Side-chain substitutions in a nanobody designed against RelE

The target is the bacterial translation repressor RelE: MSYTVVLTNPAKKQIRKLPRSVQEQIIFMLEGLSEDPRPYHSTKLVGHQTAWRIKVGQYRVIYDIFDAELVVSVVRAAHRREVYR

The starting nanobody is: QVQLVESGGGSVQAGGSLRLSCAASGSTLSRYVIGWFRQAPGKEREGVAALVGKDGTTYYANSVKGRFTVSLDNAKNTVYLQMNSLKPEDTALYYCAADRFRTPNLLEPDSYEYWGQGTQVTVSA

The site on RelE combines a strand, Thr4 to Leu7, with a helical surface carrying basic Lys12, Arg16 and Arg20, hydrophobic Ile15 and Ile27, and acidic Glu24 and Glu31. The nanobody meets it mainly through its CDR3 loop. Residues are numbered sequentially along each chain, without an antibody numbering scheme.

All structures and changes in binding described here are computed, and none has been checked by experiment. Each step makes substitutions in the nanobody and is compared with the parent sequence, the best design up to that point.

Step 1. Asp99Gln with Arg100Lys makes predicted binding far weaker. In the parent sequence, Asp99 forms salt bridges with the target's Lys12 and Arg16, while Arg100 pairs with its Glu24 and lies against its Ile27. The variant cannot be placed reliably. Glutamine removes a charge and lysine shortens the reach of another, so either could be responsible.

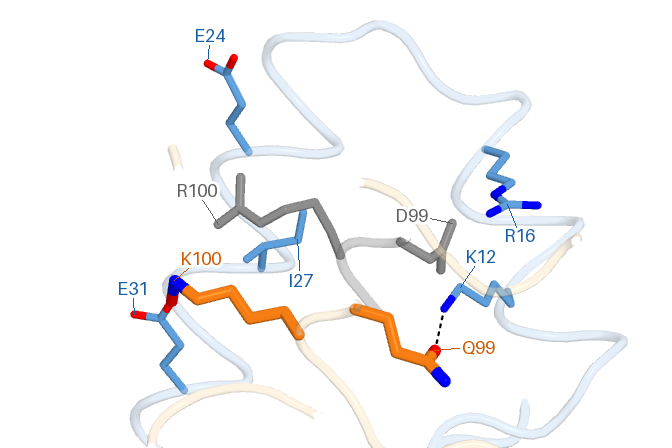
Asp99Gln and Arg100Lys near RelE Lys12, Arg16, Glu24 and Ile27, with old side chains in gray, new ones in orange and target residues in blue. Throughout, dashed lines are the polar contacts of just the one model drawn; a bond that most other predictions lack is treated as absent in the text.

Step 2. Phe101Leu and Arg102Tyr leave predicted binding about the same, and the parent sequence is retained. Phe101 sits among the target's Leu7, Lys12, Ile15, Ile27 and Leu30; leucine keeps most of this, trading Leu30 for Arg16 and adding a backbone hydrogen bond to Lys12. Like arginine, Tyr102 rests on RelE Thr4 and Val6 and bonds main chain to main chain with Leu7. Nearby, the nanobody's Thr103 gains contact with Leu7 and its Glu113 loses contact with Arg16. Neither the ring at 101 nor the charge at 102 appears indispensable.

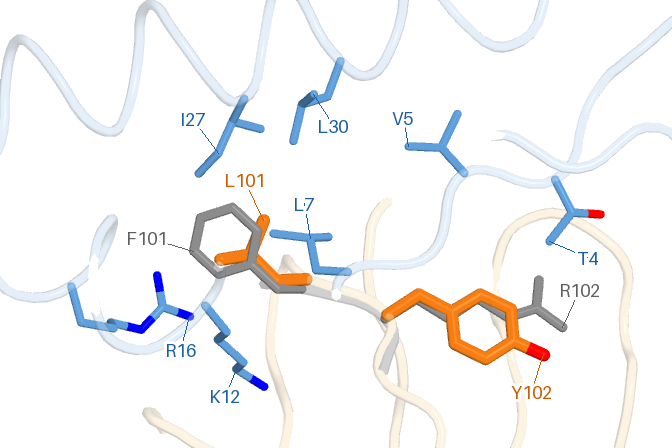
Phe101Leu and Arg102Tyr with RelE Thr4, Leu7, Lys12, Ile27 and Leu30.

Step 3. The variant carrying Lys54Tyr and Glu113Gln scores far below the parent sequence. Lys54, in CDR2, only grazes the target's Ser34, whereas Glu113 lies along its Arg16 and forms a salt bridge with Arg20. No dependable complex emerges. Neutralizing an acid beside these arginines is the likelier cause, though the tyrosine may contribute.

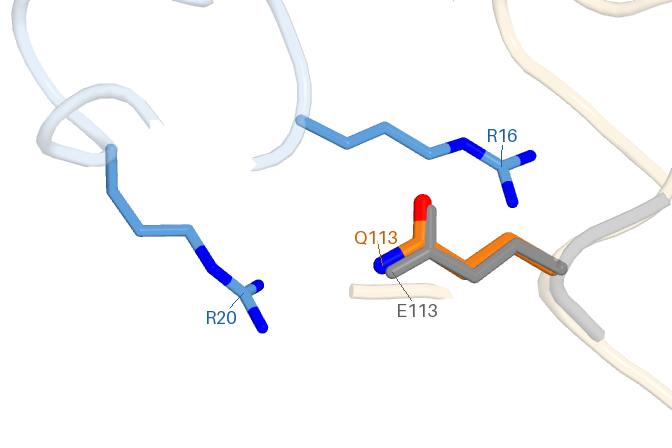
Glu113Gln beside RelE Arg16 and Arg20.

Step 4. With Asp99Tyr and Thr103Trp, predicted binding is much weaker. Asp99 and Thr103 both contact the target's Lys12 in the parent sequence, and the variant has no well-defined binding mode. Two large rings in place of short polar side chains probably crowd that lysine, besides removing its acidic partner.

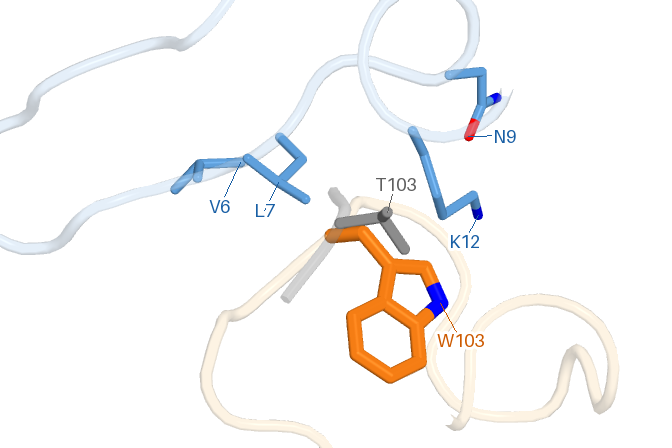
Thr103Trp with RelE Val6, Leu7, Asn9 and Lys12.

Step 5. Pro104Trp together with Ser111Asp scores below the parent sequence. Tryptophan keeps proline's contact with the target's Val6 and extends to Val71, and Asp111 preserves serine's backbone hydrogen bond to its Lys12. The contacts do not explain the decline, but added hydrophobic contact is evidently no guarantee of a better prediction.

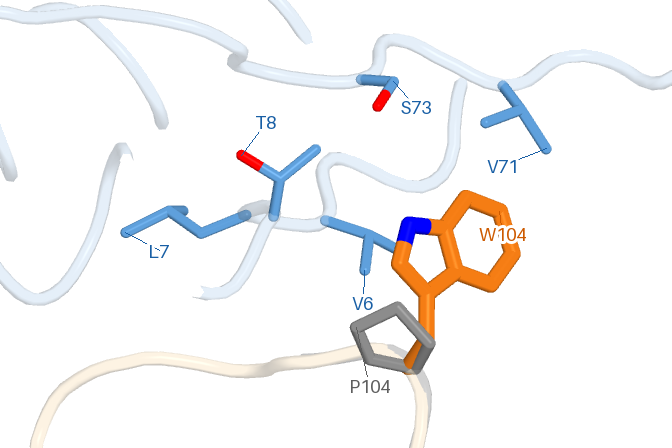
Pro104Trp near RelE Val6, Leu7, Thr8 and Val71.

Step 6. Pairing Asp99Tyr with Thr103Met gives far weaker predicted binding. The parent's contacts from these positions to the target's Lys12 and Arg16 give way to an uncertain placement. Flexible methionine does no better than the tryptophan of step 4, which points toward the shared Asp99Tyr, although both replacements for threonine could also be too large.

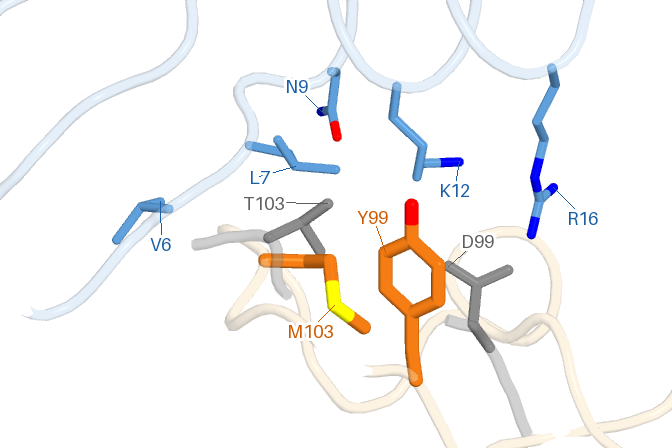
Asp99Tyr and Thr103Met with RelE Leu7, Asn9, Lys12 and Arg16.

Step 7. Asp110Gly and Ser111Thr score level with the parent sequence, which stays in place. Asp110 only brushes the target's Lys12, and glycine makes no persistent contact. Thr111 keeps the backbone hydrogen bond to that lysine. An acid merely near Lys12 seems to contribute little.

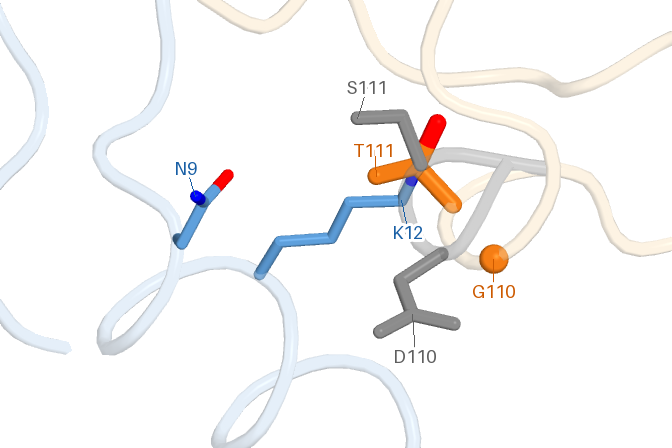
Asp110Gly and Ser111Thr near RelE Asn9 and Lys12.

Step 8. Predicted binding becomes far weaker with Asp99Glu and Arg102His. Neither the salt bridges from 99 to the target's Lys12 and Arg16 nor the strand contacts from 102 can be followed, because the model finds no convincing arrangement. Glutamate conserves charge, so its extra length may matter, or histidine may fit the strand poorly.

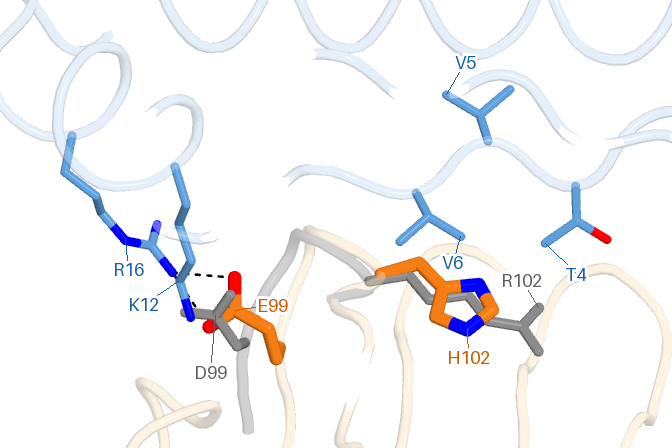
Asp99Glu and Arg102His with RelE Thr4, Val6, Lys12 and Arg16.

Step 9. Phe101Trp with Asp110Asn scores far below the parent sequence. Phe101 occupies the hydrophobic patch around the target's Leu7, Ile15 and Ile27, Asp110 is peripheral, and the variant cannot be positioned with confidence. Since position 110 tolerated glycine, the better guess is that the indole is too bulky for the patch.

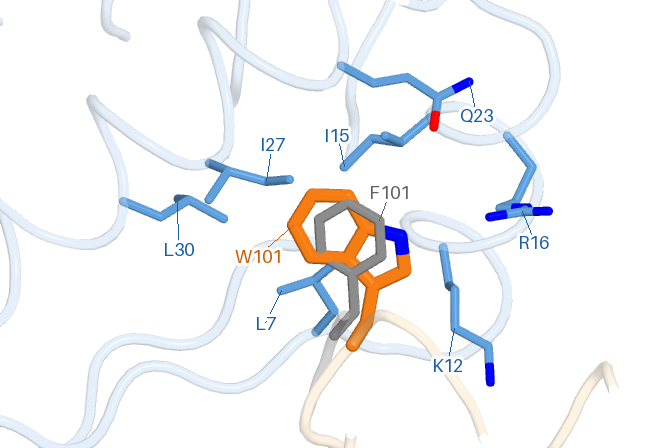
Phe101Trp among RelE Leu7, Lys12, Ile15, Ile27 and Leu30.

Step 10. Arg102Trp and Pro104Glu lead to much weaker predicted binding. Both original residues lie against the target's Val6, with Arg102 also bonded to the Leu7 main chain, and the variant has no reliable placement. A bulky indole or the loss of proline's rigidity could disturb this stretch; the pair cannot distinguish them.

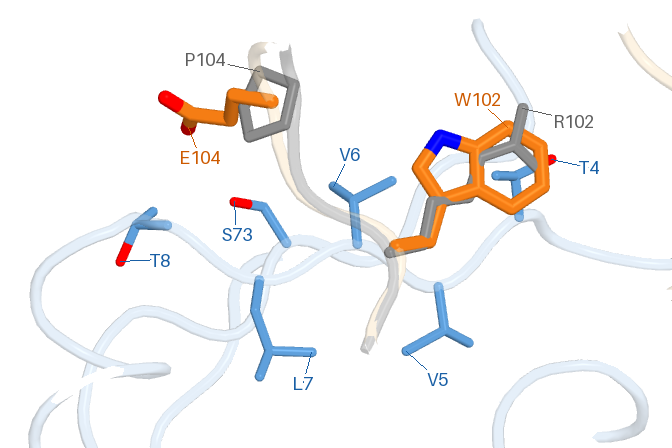
Arg102Trp and Pro104Glu along RelE Thr4 to Thr8.

Step 11. For Asp99Glu with Asp110Thr, predicted binding is weaker. Glu99 retains the salt bridge to the target's Arg16 but loses the one to Lys12, while Thr110 skims Lys12 much as aspartate does. Charge alone seems insufficient at 99: the shorter aspartate apparently places its carboxylate where it can serve both partners.

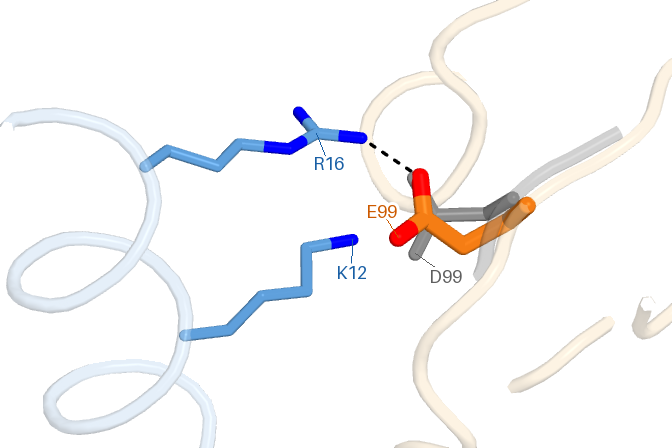
Asp99Glu beside RelE Lys12 and Arg16.

Step 12. Lys54Arg and Glu113Leu put the design far below the parent sequence. The complex is again poorly defined. Arginine conserves the charge at 54, near the target's Ser34, but leucine cannot replace the salt bridge from Glu113 to its Arg20. Together with step 3, this suggests that the acid matters, although position 54 changes both times.

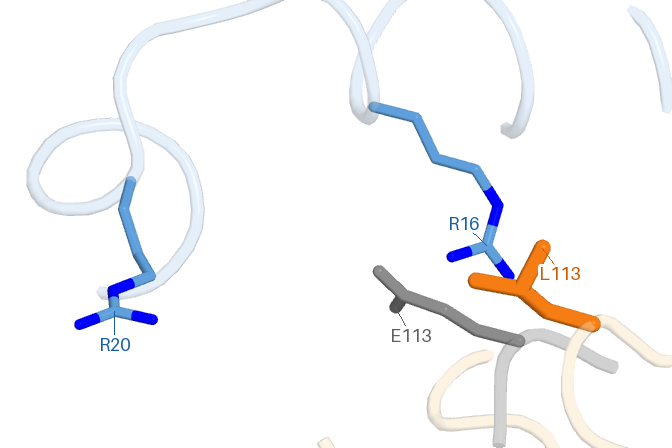
Glu113Leu beside RelE Arg16 and Arg20.

Step 13. Pro104Glu with Glu108Arg makes predicted binding stronger, and this becomes the parent sequence. Where proline touches the target's Val6, Glu104 forms a main-chain hydrogen bond with Leu7, rests against Thr8 and bonds to the backbone of Asn9. Arg108 reaches that same Asn9, whereas Glu108 has no lasting target contact. Replacing proline frees a backbone amide, which may help, though the credit cannot be divided. In hindsight, Arg102Trp is the likelier problem in step 10.

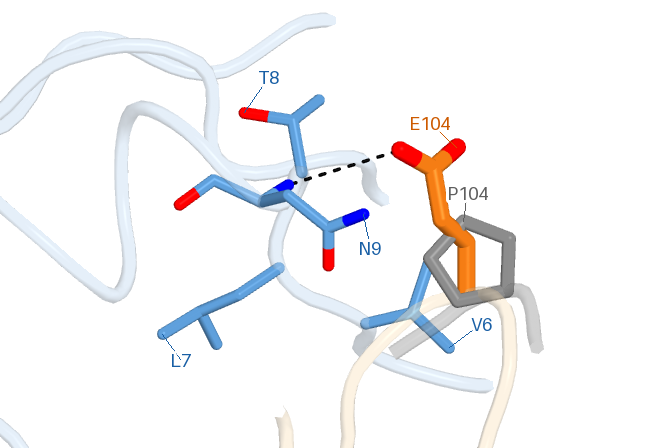
Pro104Glu with RelE Val6, Leu7, Thr8 and Asn9.

Step 14. Phe101Met and Arg108Thr score above the new parent sequence and are carried forward. Methionine keeps the contacts with the target's Leu7, Lys12, Ile15 and Ile27, drops the one phenylalanine now makes with Arg16, and adds a backbone hydrogen bond to Lys12. The nanobody's Thr103 also gains Leu7. However, Thr108 has no steady contact, and Glu104 loses those it has just acquired. A flexible hydrophobic chain may settle better into the patch, but leucine makes similar gains in step 2 without benefit, so the contacts are an incomplete explanation.

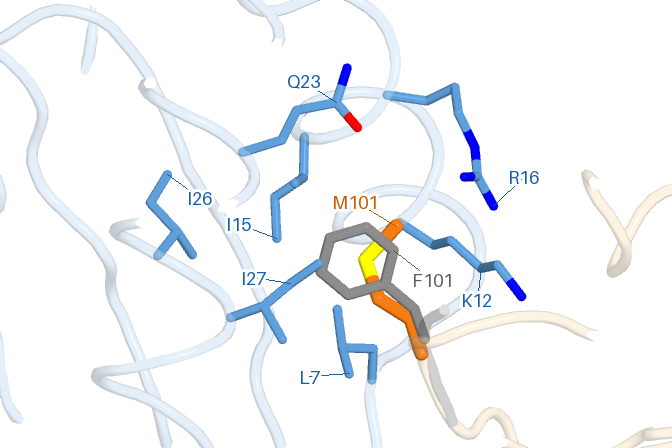
Phe101Met among RelE Leu7, Lys12, Ile15, Arg16 and Ile27.

Step 15. With Met101Gln and Arg102Ala, predicted binding is far weaker, and no trustworthy complex is obtained. Glutamine is close to methionine in size but offers a polar amide to the target's Leu7, Ile15 and Ile27. Alanine removes most of the side chain that covers its Val6. Both plausibly cost hydrophobic packing.

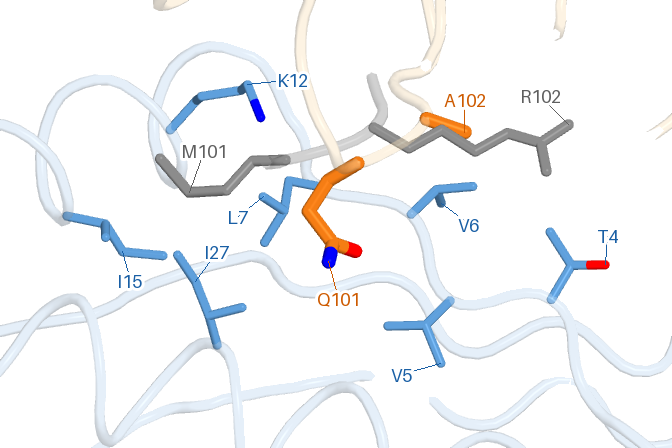
Met101Gln and Arg102Ala with RelE Val6, Leu7, Ile15 and Ile27.

Step 16. Arg100Ser plus Ser111Thr scores far below the parent sequence. Arg100 by now forms salt bridges with the target's Glu24 and Glu31; serine loses both and keeps only the Ile27 contact. Thr111 retains the backbone hydrogen bond to RelE Lys12 and also leans against it. Because threonine was tolerated in step 7, the lost salt bridges are the probable cause.

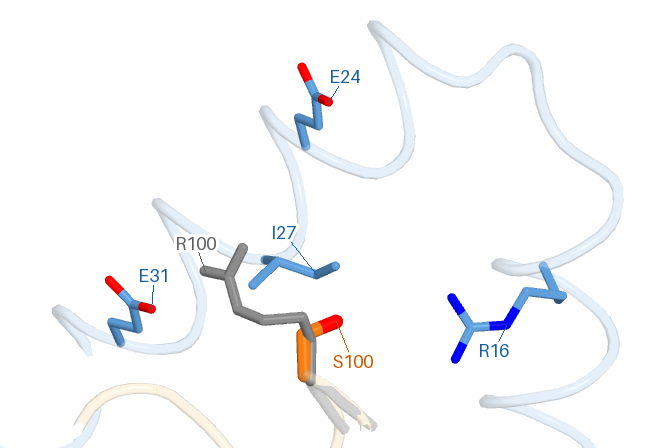
Arg100Ser with RelE Arg16, Glu24, Ile27 and Glu31.

Step 17. Arg102Gln and Tyr114Trp give weaker predicted binding. Gln102 preserves the contact with the target's Val6 and the main-chain bond to Leu7, and Trp114, like tyrosine, only grazes its Arg20. The nanobody's Thr103 loses its contact with Leu7, hinting at a small loop shift that neither substitution can be singled out for.

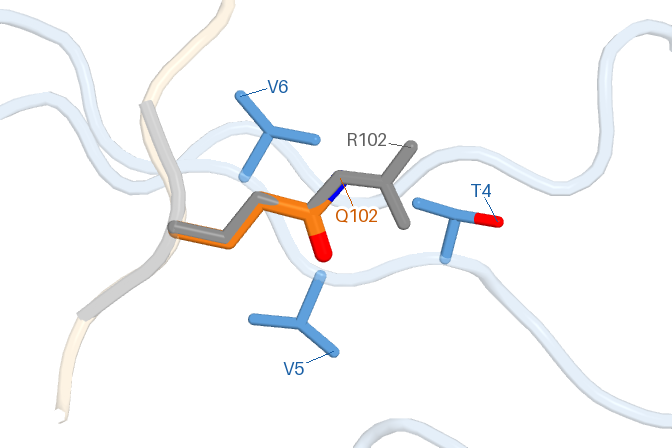
Arg102Gln beside RelE Thr4, Val5 and Val6.

The best design is the one from step 14. It differs from the start by Phe101Met, Pro104Glu and Glu108Thr, and its predicted binding is far stronger, with a confidently modelled interface.

Its sequence is: QVQLVESGGGSVQAGGSLRLSCAASGSTLSRYVIGWFRQAPGKEREGVAALVGKDGTTYYANSVKGRFTVSLDNAKNTVYLQMNSLKPEDTALYYCAADRMRTENLLTPDSYEYWGQGTQVTVSA

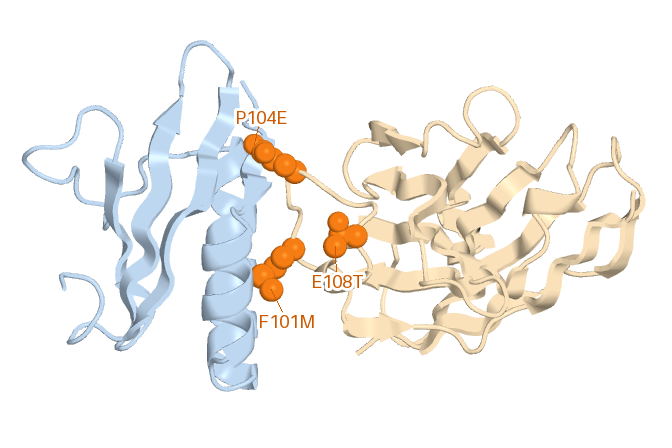
The final complex, with RelE in pale blue, the nanobody in pale orange and side chains that differ from the start as orange spheres.

The predictions favor a CDR3 that surrounds a hydrophobic contact with matching charges. They favor a short acid at 99 for the target's Lys12 and Arg16, arginine at 100 for its Glu24 and Glu31, and glutamate at 113 for its Arg16 and Arg20. Position 101 suits a moderately sized hydrophobic side chain against RelE Leu7, Ile15 and Ile27, with methionine in the best design.

Along the target's strand, they favor a main-chain bond from 102 to Leu7 and a side chain covering Val6, with arginine retained and tyrosine tolerated. Small Thr103 fits against RelE Leu7 and Lys12, and serine or threonine at 111 keeps a backbone bond to that lysine. Outside CDR3, the nanobody's Arg31 pairs with the target's Glu31 and its Lys54 bonds to Ser34, though neither contribution is isolated. Glu104 and Thr108 accompany the improvement without lasting contacts to explain it.

The predictions disfavor removing the charges at 99, 100 or 113, lengthening Asp99, making 101 polar, and putting tryptophan anywhere from 101 to 104. Since every substitution comes with a partner, these preferences are inferred from pairs.